The target was a Toprim domain-containing protein from Archaea.

Target sequence: MSLSRRKFDYILEHVKRLKELSMECPVIVEGARDEQALRAVGVEGEILKVQTAGSVVEFCEGIAARYDEVILFTDLDSAGKRIGKAVKKYLTDKGVKVDDNTAKRLMYALDTAEAENLSKRFEKACRRFRYP

Starting antibody Fv, with heavy (HC) and light (LC) chains each numbered sequentially: VH: QVQLQQPGTDLVKPGASVKLSCKASGYTFTSNTMHWVKQRPGQGLEWIGNIYPKNLASNQNEKFKNKATLTVDKSSSTAYMHLSSLTSEDSAVYYCAIALDGTLYWGQGTTLTVSS VL: DIVMTQSQKFMSTSVGDRVSVTCKASQNVEDDVAWYQQKPGQSPKALIYSASTRRSGVPDRFTGSGSGTDFTLTISDVQSEDLTEYFCEQIYRGTPTFGGGTKLEIK

The two are predicted to dock like this:
Amino acid sequence: MSLSRRKFDYILEHVKRLKELSMECPVIVEGARDEQALRAVGVEGEILKVQTAGSVVEFCEGIAARYDEVILFTDLDSAGKRIGKAVKKYLTDKGVKVDDNTAKRLMYALDTAEAENLSKRFEKACRRFRYP
Amino acid sequence: QVQLQQPGTDLVKPGASVKLSCKASGYTFTSNTMHWVKQRPGQGLEWIGNIYPKNLASNQNEKFKNKATLTVDKSSSTAYMHLSSLTSEDSAVYYCAIALDGTLYWGQGTTLTVSS
Amino acid sequence: DIVMTQSQKFMSTSVGDRVSVTCKASQNVEDDVAWYQQKPGQSPKALIYSASTRRSGVPDRFTGSGSGTDFTLTISDVQSEDLTEYFCEQIYRGTPTFGGGTKLEIK
Repeated sequence: MSLSRRKFDYILEHVKRLKELSMECPVIVEGARDEQALRAVGVEGEILKVQTAGSVVEFCEGIAARYDEVILFTDLDSAGKRIGKAVKKYLTDKGVKVDDNTAKRLMYALDTAEAENLSKRFEKACRRFRYP
Repeated sequence: QVQLQQPGTDLVKPGASVKLSCKASGYTFTSNTMHWVKQRPGQGLEWIGNIYPKNLASNQNEKFKNKATLTVDKSSSTAYMHLSSLTSEDSAVYYCAIALDGTLYWGQGTTLTVSS
Repeated sequence: DIVMTQSQKFMSTSVGDRVSVTCKASQNVEDDVAWYQQKPGQSPKALIYSASTRRSGVPDRFTGSGSGTDFTLTISDVQSEDLTEYFCEQIYRGTPTFGGGTKLEIK
């Protein structure tokens, strides 16, 4: 799929938005490779990994005790959707605000369903448009 | 119609500095990264650096870090390259170019001659 | 820096022939290669991007191929206006670099 200038500007805008939001609330990913990908695109805020907990319930209990808002950045394949839905439902039921739109828009624009591929896809787009 | 207008020639003395210009028209100046490339006979093409007018992000070939400085003037849609401490090795054609689909769309080039 | 090598500086050909200009990268650059044509006294003109995608307005006798380290620009049915210089560029990482160029000459 070829990228247009308008689509590239959309990608840049959403990477900037993700970086800004991550300074205000934690980003939830599945594992370490996803974290590496987000760091590579410049996310500097706190990143929490579902895979470090014994269960989704245990993970979400720790979050609900500490945070009022999170950014959900799990994969968009069937397994990631199951994890994301469970996390979003639990946290929403506990009054935590969950933003999963930034992740969906960015992964859709970069033609990836896996957060771990985000940085590679973004770097390819930057090369195509010869962005510094 | 995209146009990158460069003066055809410039003649300067060794040790001087020069500011080469590239006036852009036919597109939104802030939407495309501006590049500069040096061409000498027998030496081929050398990428000097680029600058993104929208946010002034830039990158530069290390060979040119102490030779070239890239700037833009958004109000006149003009990119500039300042070359300092000129020697005969700086005699070349200098192109500005904008990125299109992973390639460059080139201006006509300025032939710079450094002569005593 | 990634070195782009065009091993043949000159190639002789005839109108109507098929000729291939090669370019070798010193490391894997995926498909992040462009090809340019430069006629004497003119600025370079882009032909191919992403190793194999022809730019709009470029005649279909120009084809690009390859990935990784080995890249080829093939000109089928060479025309007299094609007897000029061609060079590759990599934009994969770091400083973009160009091949040294290959000049096509009449046999």

None of these binders was made or tested, and all structures and binding effects are computed predictions.

The first round introduced LC Y92V in CDR-L3 and left predicted binding about the same. The tyrosine had rested against target R127 and formed a hydrogen bond to it through its backbone, whereas the valine only grazed that residue. A close approach between the like charges of LC R93 and target R127 also disappeared, which may have offset the lost contact. The starting design remained the current lead.

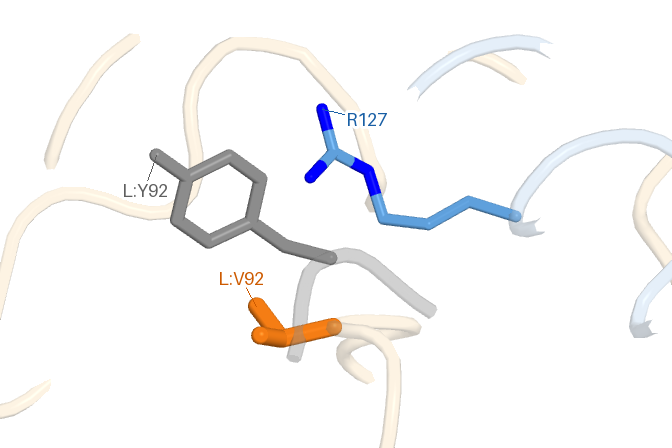
LC Y92V beside target R127, with the old side chain in gray, the new one in orange and the target in blue. Throughout, dashed lines are the polar contacts of just the one model drawn; some don't hold up in repeat predictions, and the text doesn't count them.

HC S31Y, in CDR-H1, brought a predicted gain in round 2. The serine had offered only a backbone hydrogen bond to target R5. The tyrosine reached along the same helix, lying against target R6 and D9 and hydrogen-bonding to R6. A ring tipped with a hydroxyl can cover the carbon stems of charged side chains while still meeting their polar ends, which plausibly helped here. Elsewhere, HC Y52 gained contact with target L12 and HC D101 formed a salt bridge with target R128, while LC E30 lost its bridge to target K124. The variant became the current lead.

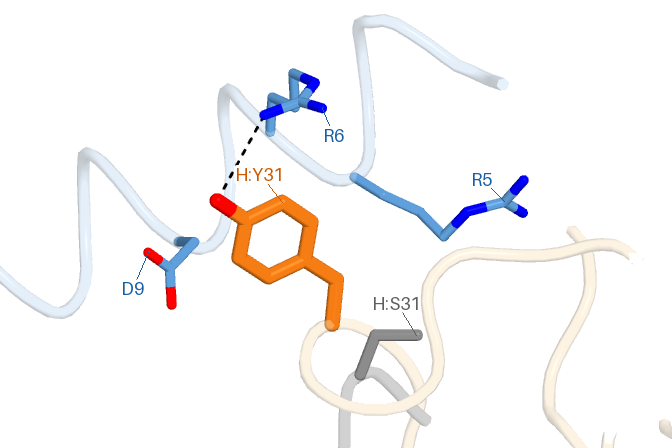
HC S31Y with target R5, R6 and D9.

In round 3, HC Y52W in CDR-H2 was predicted to weaken binding. The tyrosine had linked two parts of the target, hydrogen-bonding to D9 and touching L12 in the helix while lying against Y131 and P132 in the tail. The tryptophan kept only the tail contacts. HC Y31 also traded its hold on target R6 for a backbone hydrogen bond to R5, and HC T33 lost its bond to the backbone of target R130. New light-chain contacts with target K124 and R128 apparently did not compensate, and the mutation was dropped.

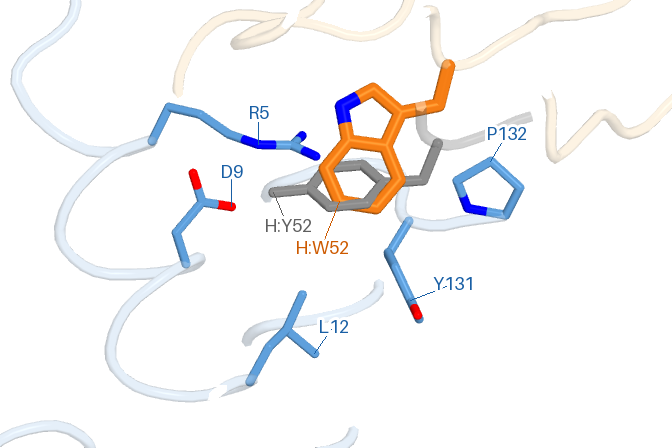
HC Y52W with target R5, D9, L12, Y131 and P132.

Round 4 combined HC N32Q, A99G, D101E and G102E, and the result was a predicted loss. In CDR-H1, HC Q32 gave up the asparagine's packing against target R5. In CDR-H3, HC G99 scarcely reached target R130, and HC E101 lacked the aspartate's salt bridge to target R128. HC E102 took over that bridge and also met target S2 and the backbone of L3, and the light chain gained salt bridges. HC Y31, however, left target R6 and D9 for R5. The loss could not be assigned to any one mutation, and none was kept.

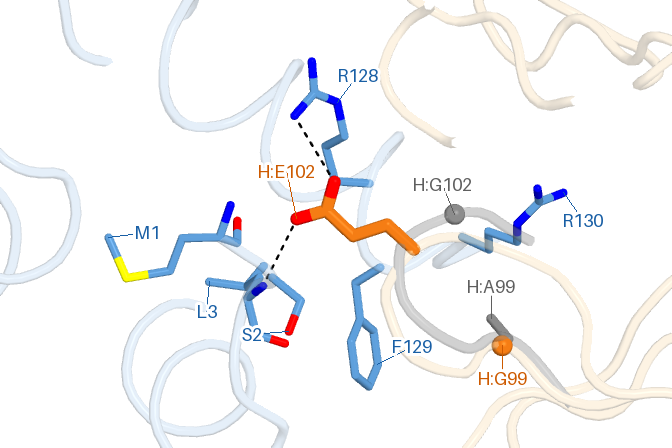
HC G102E and A99G with target M1, S2, L3, R128, F129 and R130.

With HC N32Y in round 5, the antibody was less likely to bind, by the model. The tyrosine lay against target R5 much as the asparagine had, but its neighbor HC Y31 lost contact with target R6 and D9. New hydrogen bonds from HC Y31 and Y52 to target R5, and a restored bridge from LC E30 to target K124, did not rescue it. Both larger residues tried at HC 32 had coincided with a shift in the contacts of HC Y31, suggesting that bulk here disturbed the loop. The asparagine stayed.

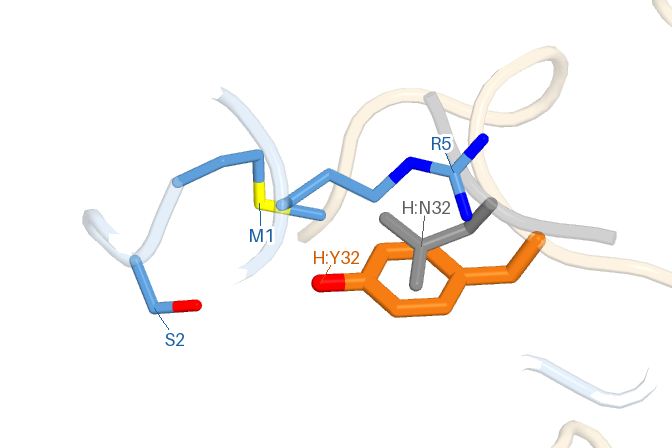
HC N32Y with target M1, S2 and R5.

LC Y92W, in round 6, made no appreciable difference to predicted binding. Although larger than the tyrosine, which had packed against target R127, the tryptophan only brushed it, and LC E30 lost its salt bridge to the same arginine. Together with the earlier valine, this suggested that the side chain at LC 92 carried little of the interface. The current lead was unchanged.

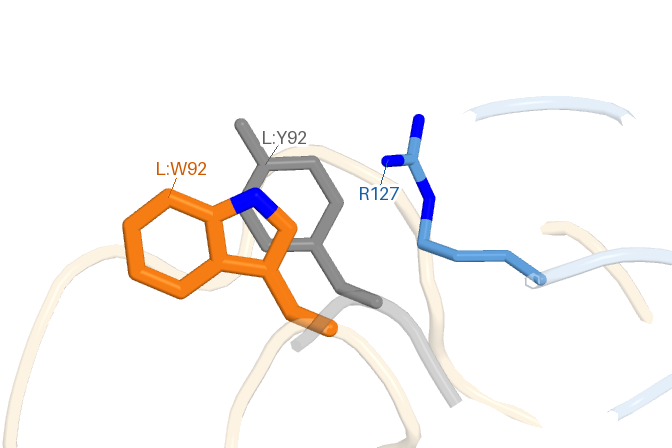
LC Y92W beside target R127.

Round 7 placed HC G102S in CDR-H3, and it was predicted to strengthen binding. The glycine had used its backbone to hydrogen-bond with target R130 and with the backbone of target R128. In this model the serine kept the bond to R130 and packed against R128 instead. A small side chain may have filled space that glycine left empty, though the contacts explained the gain only in part, since HC Y31 lost target R6 and HC A57 lost target P132. The mutation joined HC S31Y in the current lead.

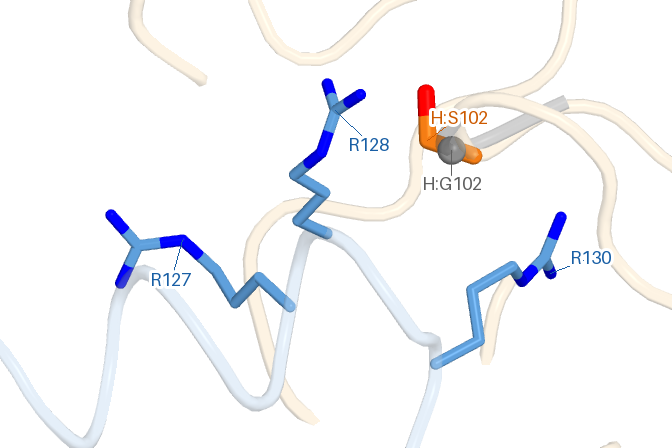
HC G102S with target R127, R128 and R130.

HC Y52W was tried again in round 8, now alongside HC S102, and gave a large predicted loss. The tyrosine had still been hydrogen-bonded to target D9 and in contact with L12, Y131 and P132. The tryptophan variant could not be placed reliably on the target, so no new contacts were available to explain the result. Possibly the larger ring fitted poorly among the neighbors it had in this design. The tyrosine was retained.

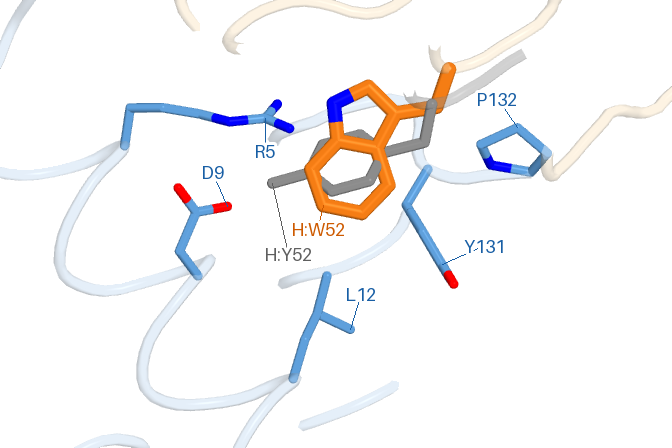
HC Y52W among target R5, D9, L12, Y131 and P132.

Round 9 brought together HC T33S, HC Y52W, LC Y92V and LC G94P, and by the model this variant was more likely to bind. HC W52 gave up the tyrosine's hydrogen bond to target D9 but nestled among target R5, F8, L12, F129, Y131 and P132, a largely nonpolar patch suited to a broad aromatic ring. HC S33 lost the threonine's contact with target P132, kept its bond to the backbone of R130 and added one to the backbone of F129.

On the light chain, V92 packed against target R127, which the tyrosine had by then only skimmed, while P94, like the glycine before it, made no lasting target contact. LC E30, D31 and D32 all gained salt bridges to target K124, and the like-charge approach of LC R93 to target R127 vanished. Removing the threonine's methyl group may have made room for the tryptophan, but no variant isolated that effect. All four mutations passed into the current lead.

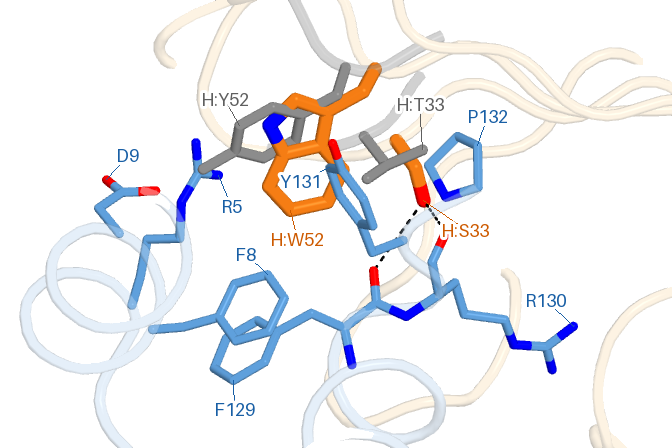
HC Y52W and T33S with target R5, F8, D9, F129, R130, Y131 and P132.

In round 10, LC I91R in CDR-L3 was predicted to weaken binding severely. The isoleucine had lain against target R127 and R130, offering a nonpolar surface to both. No dependable structure of the complex emerged for the variant, but a long, positively charged side chain beside these arginines would be expected to crowd and repel them. The mutation was discarded.

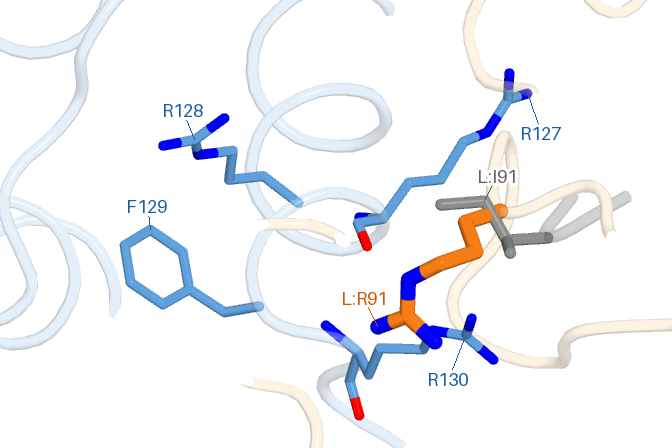
LC I91R, laid onto the earlier design's pose, with target R127, R128, F129 and R130.

The reversion HC W52Y in round 11 left predicted binding essentially level. The tyrosine recovered its hydrogen bond to target D9 and held L12, Y131 and P132, while giving up the tryptophan's contacts with target R5, F8 and F129. A polar bond and broader packing thus seemed roughly interchangeable in this setting, so the tryptophan alone was unlikely to explain the gain in round 9. The current lead kept HC W52.

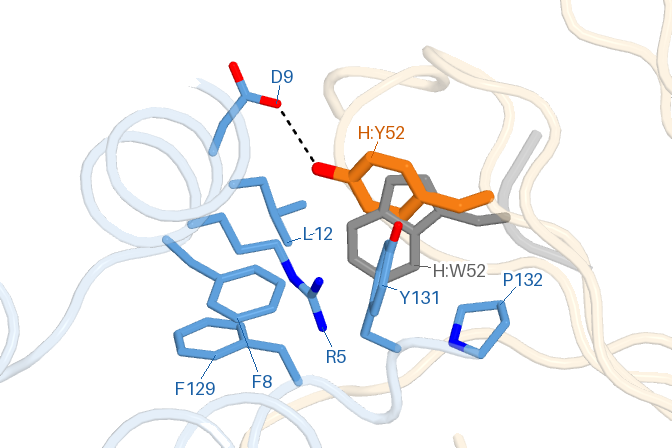
HC W52Y with target R5, F8, D9, L12, F129, Y131 and P132.

Round 12 tested HC A99D in CDR-H3 and returned a predicted loss. The aspartate preserved the alanine's contact with target R130 and added a salt bridge and a backbone hydrogen bond to target R5, while HC S102 changed how it bonded to the backbone of target R128. These contacts did not account for the loss. One possibility was that stripping water from a carboxylate cost more than the new bonds repaid. The alanine stayed.

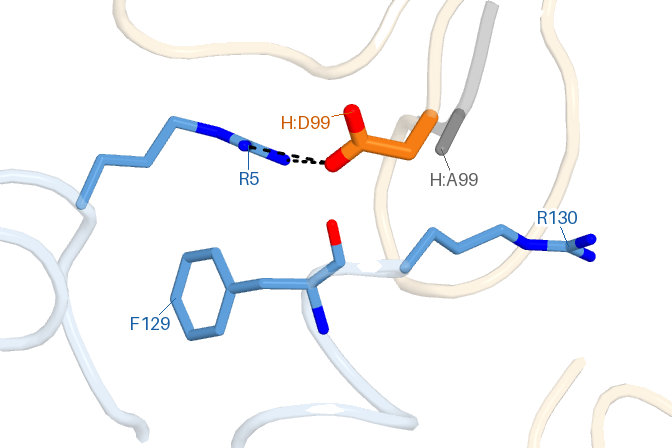
HC A99D with target R5, F129 and R130.

HC N50Y in CDR-H2, the mutation of round 13, made the antibody far less likely to bind, by the model. The compact asparagine had hydrogen-bonded to the backbone of target R130 and rested against P132. The variant's position on the target was too uncertain to interpret, but a tyrosine was probably too long to reproduce that bond and may have blocked the target's tail. It was not carried forward.

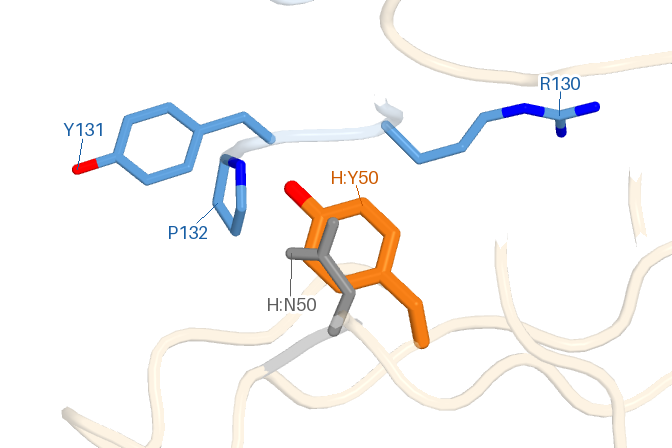
HC N50Y with target R130, Y131 and P132.

Round 14 shortened a CDR-H3 side chain with HC L104V, at a large predicted loss. The leucine had helped enclose target R130, along with HC H35, HC A99 and LC I91. Valine is similarly nonpolar but branches closer to the backbone, so it may have left a gap or altered the loop. The model gave no trustworthy arrangement in which to check either idea, and the leucine was kept.

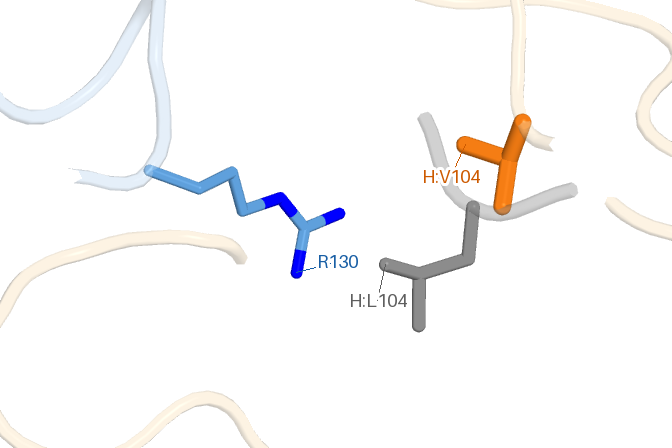
HC L104V, laid onto the earlier design's pose, beside target R130.

In round 15, HC K54S, N55V and S58F together with LC I91V were predicted to weaken binding greatly. In CDR-H2, HC S54 lost the lysine's salt bridge to target D9, HC V55 lost the asparagine's hydrogen bond to target Y131, and HC F58 stayed as marginal to target P132 as the serine had been. LC V91 still met target R130 but no longer reached R127. Several contacts were removed with nothing in return, although their separate costs were unknown. The current lead stood.

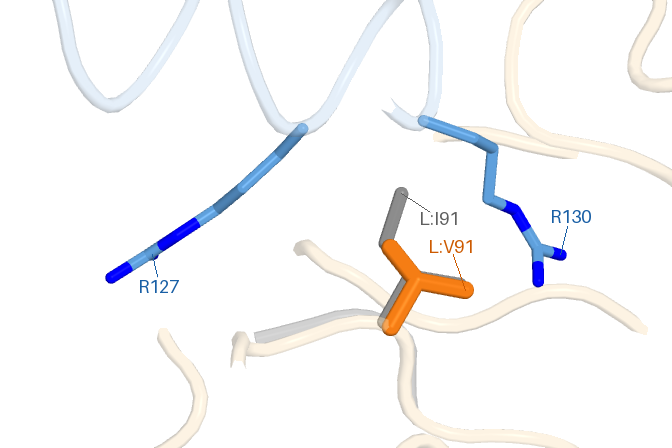
LC I91V with target R127 and R130.

The best design overall was that of round 9, carrying HC S31Y, T33S, Y52W and G102S with LC Y92V and G94P. It showed a large predicted gain over the start, and its interface was modelled with moderate confidence.

Final sequence: VH: QVQLQQPGTDLVKPGASVKLSCKASGYTFTYNSMHWVKQRPGQGLEWIGNIWPKNLASNQNEKFKNKATLTVDKSSSTAYMHLSSLTSEDSAVYYCAIALDSTLYWGQGTTLTVSS VL: DIVMTQSQKFMSTSVGDRVSVTCKASQNVEDDVAWYQQKPGQSPKALIYSASTRRSGVPDRFTGSGSGTDFTLTISDVQSEDLTEYFCEQIVRPTPTFGGGTKLEIK

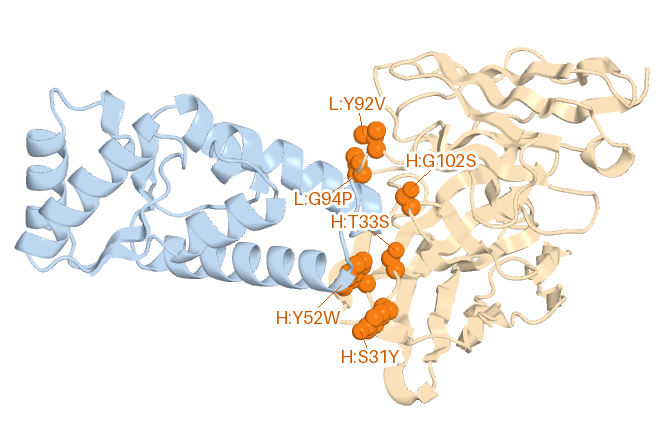
The whole final complex, with the target in pale blue, the binder in pale orange and the side chains that differ from the start as orange spheres.

The predictions favored a binder that enclosed target R130 with closely fitting side chains at HC H35, HC A99, HC L104 and LC I91, and answered its charge with LC E89. They favored small polar residues at HC 33, 50 and 102, which hydrogen-bonded along target R128 to R130, and acidic residues at LC 30 to 32 facing target K124 and R127. Along the target's first helix they preferred tyrosine to serine at HC 31, and the best design paired HC K54 with target D9 and HC N55 with target Y131. HC 52 joined that helix to the tail through an aromatic ring, with tyrosine serving in every setting tried and tryptophan only alongside the other mutations of round 9. LC 92 tolerated varied side chains. The changes to avoid, by the model, were added bulk at HC 32 or 50, arginine at LC 91, aspartate at HC 99 and shorter side chains around target R130.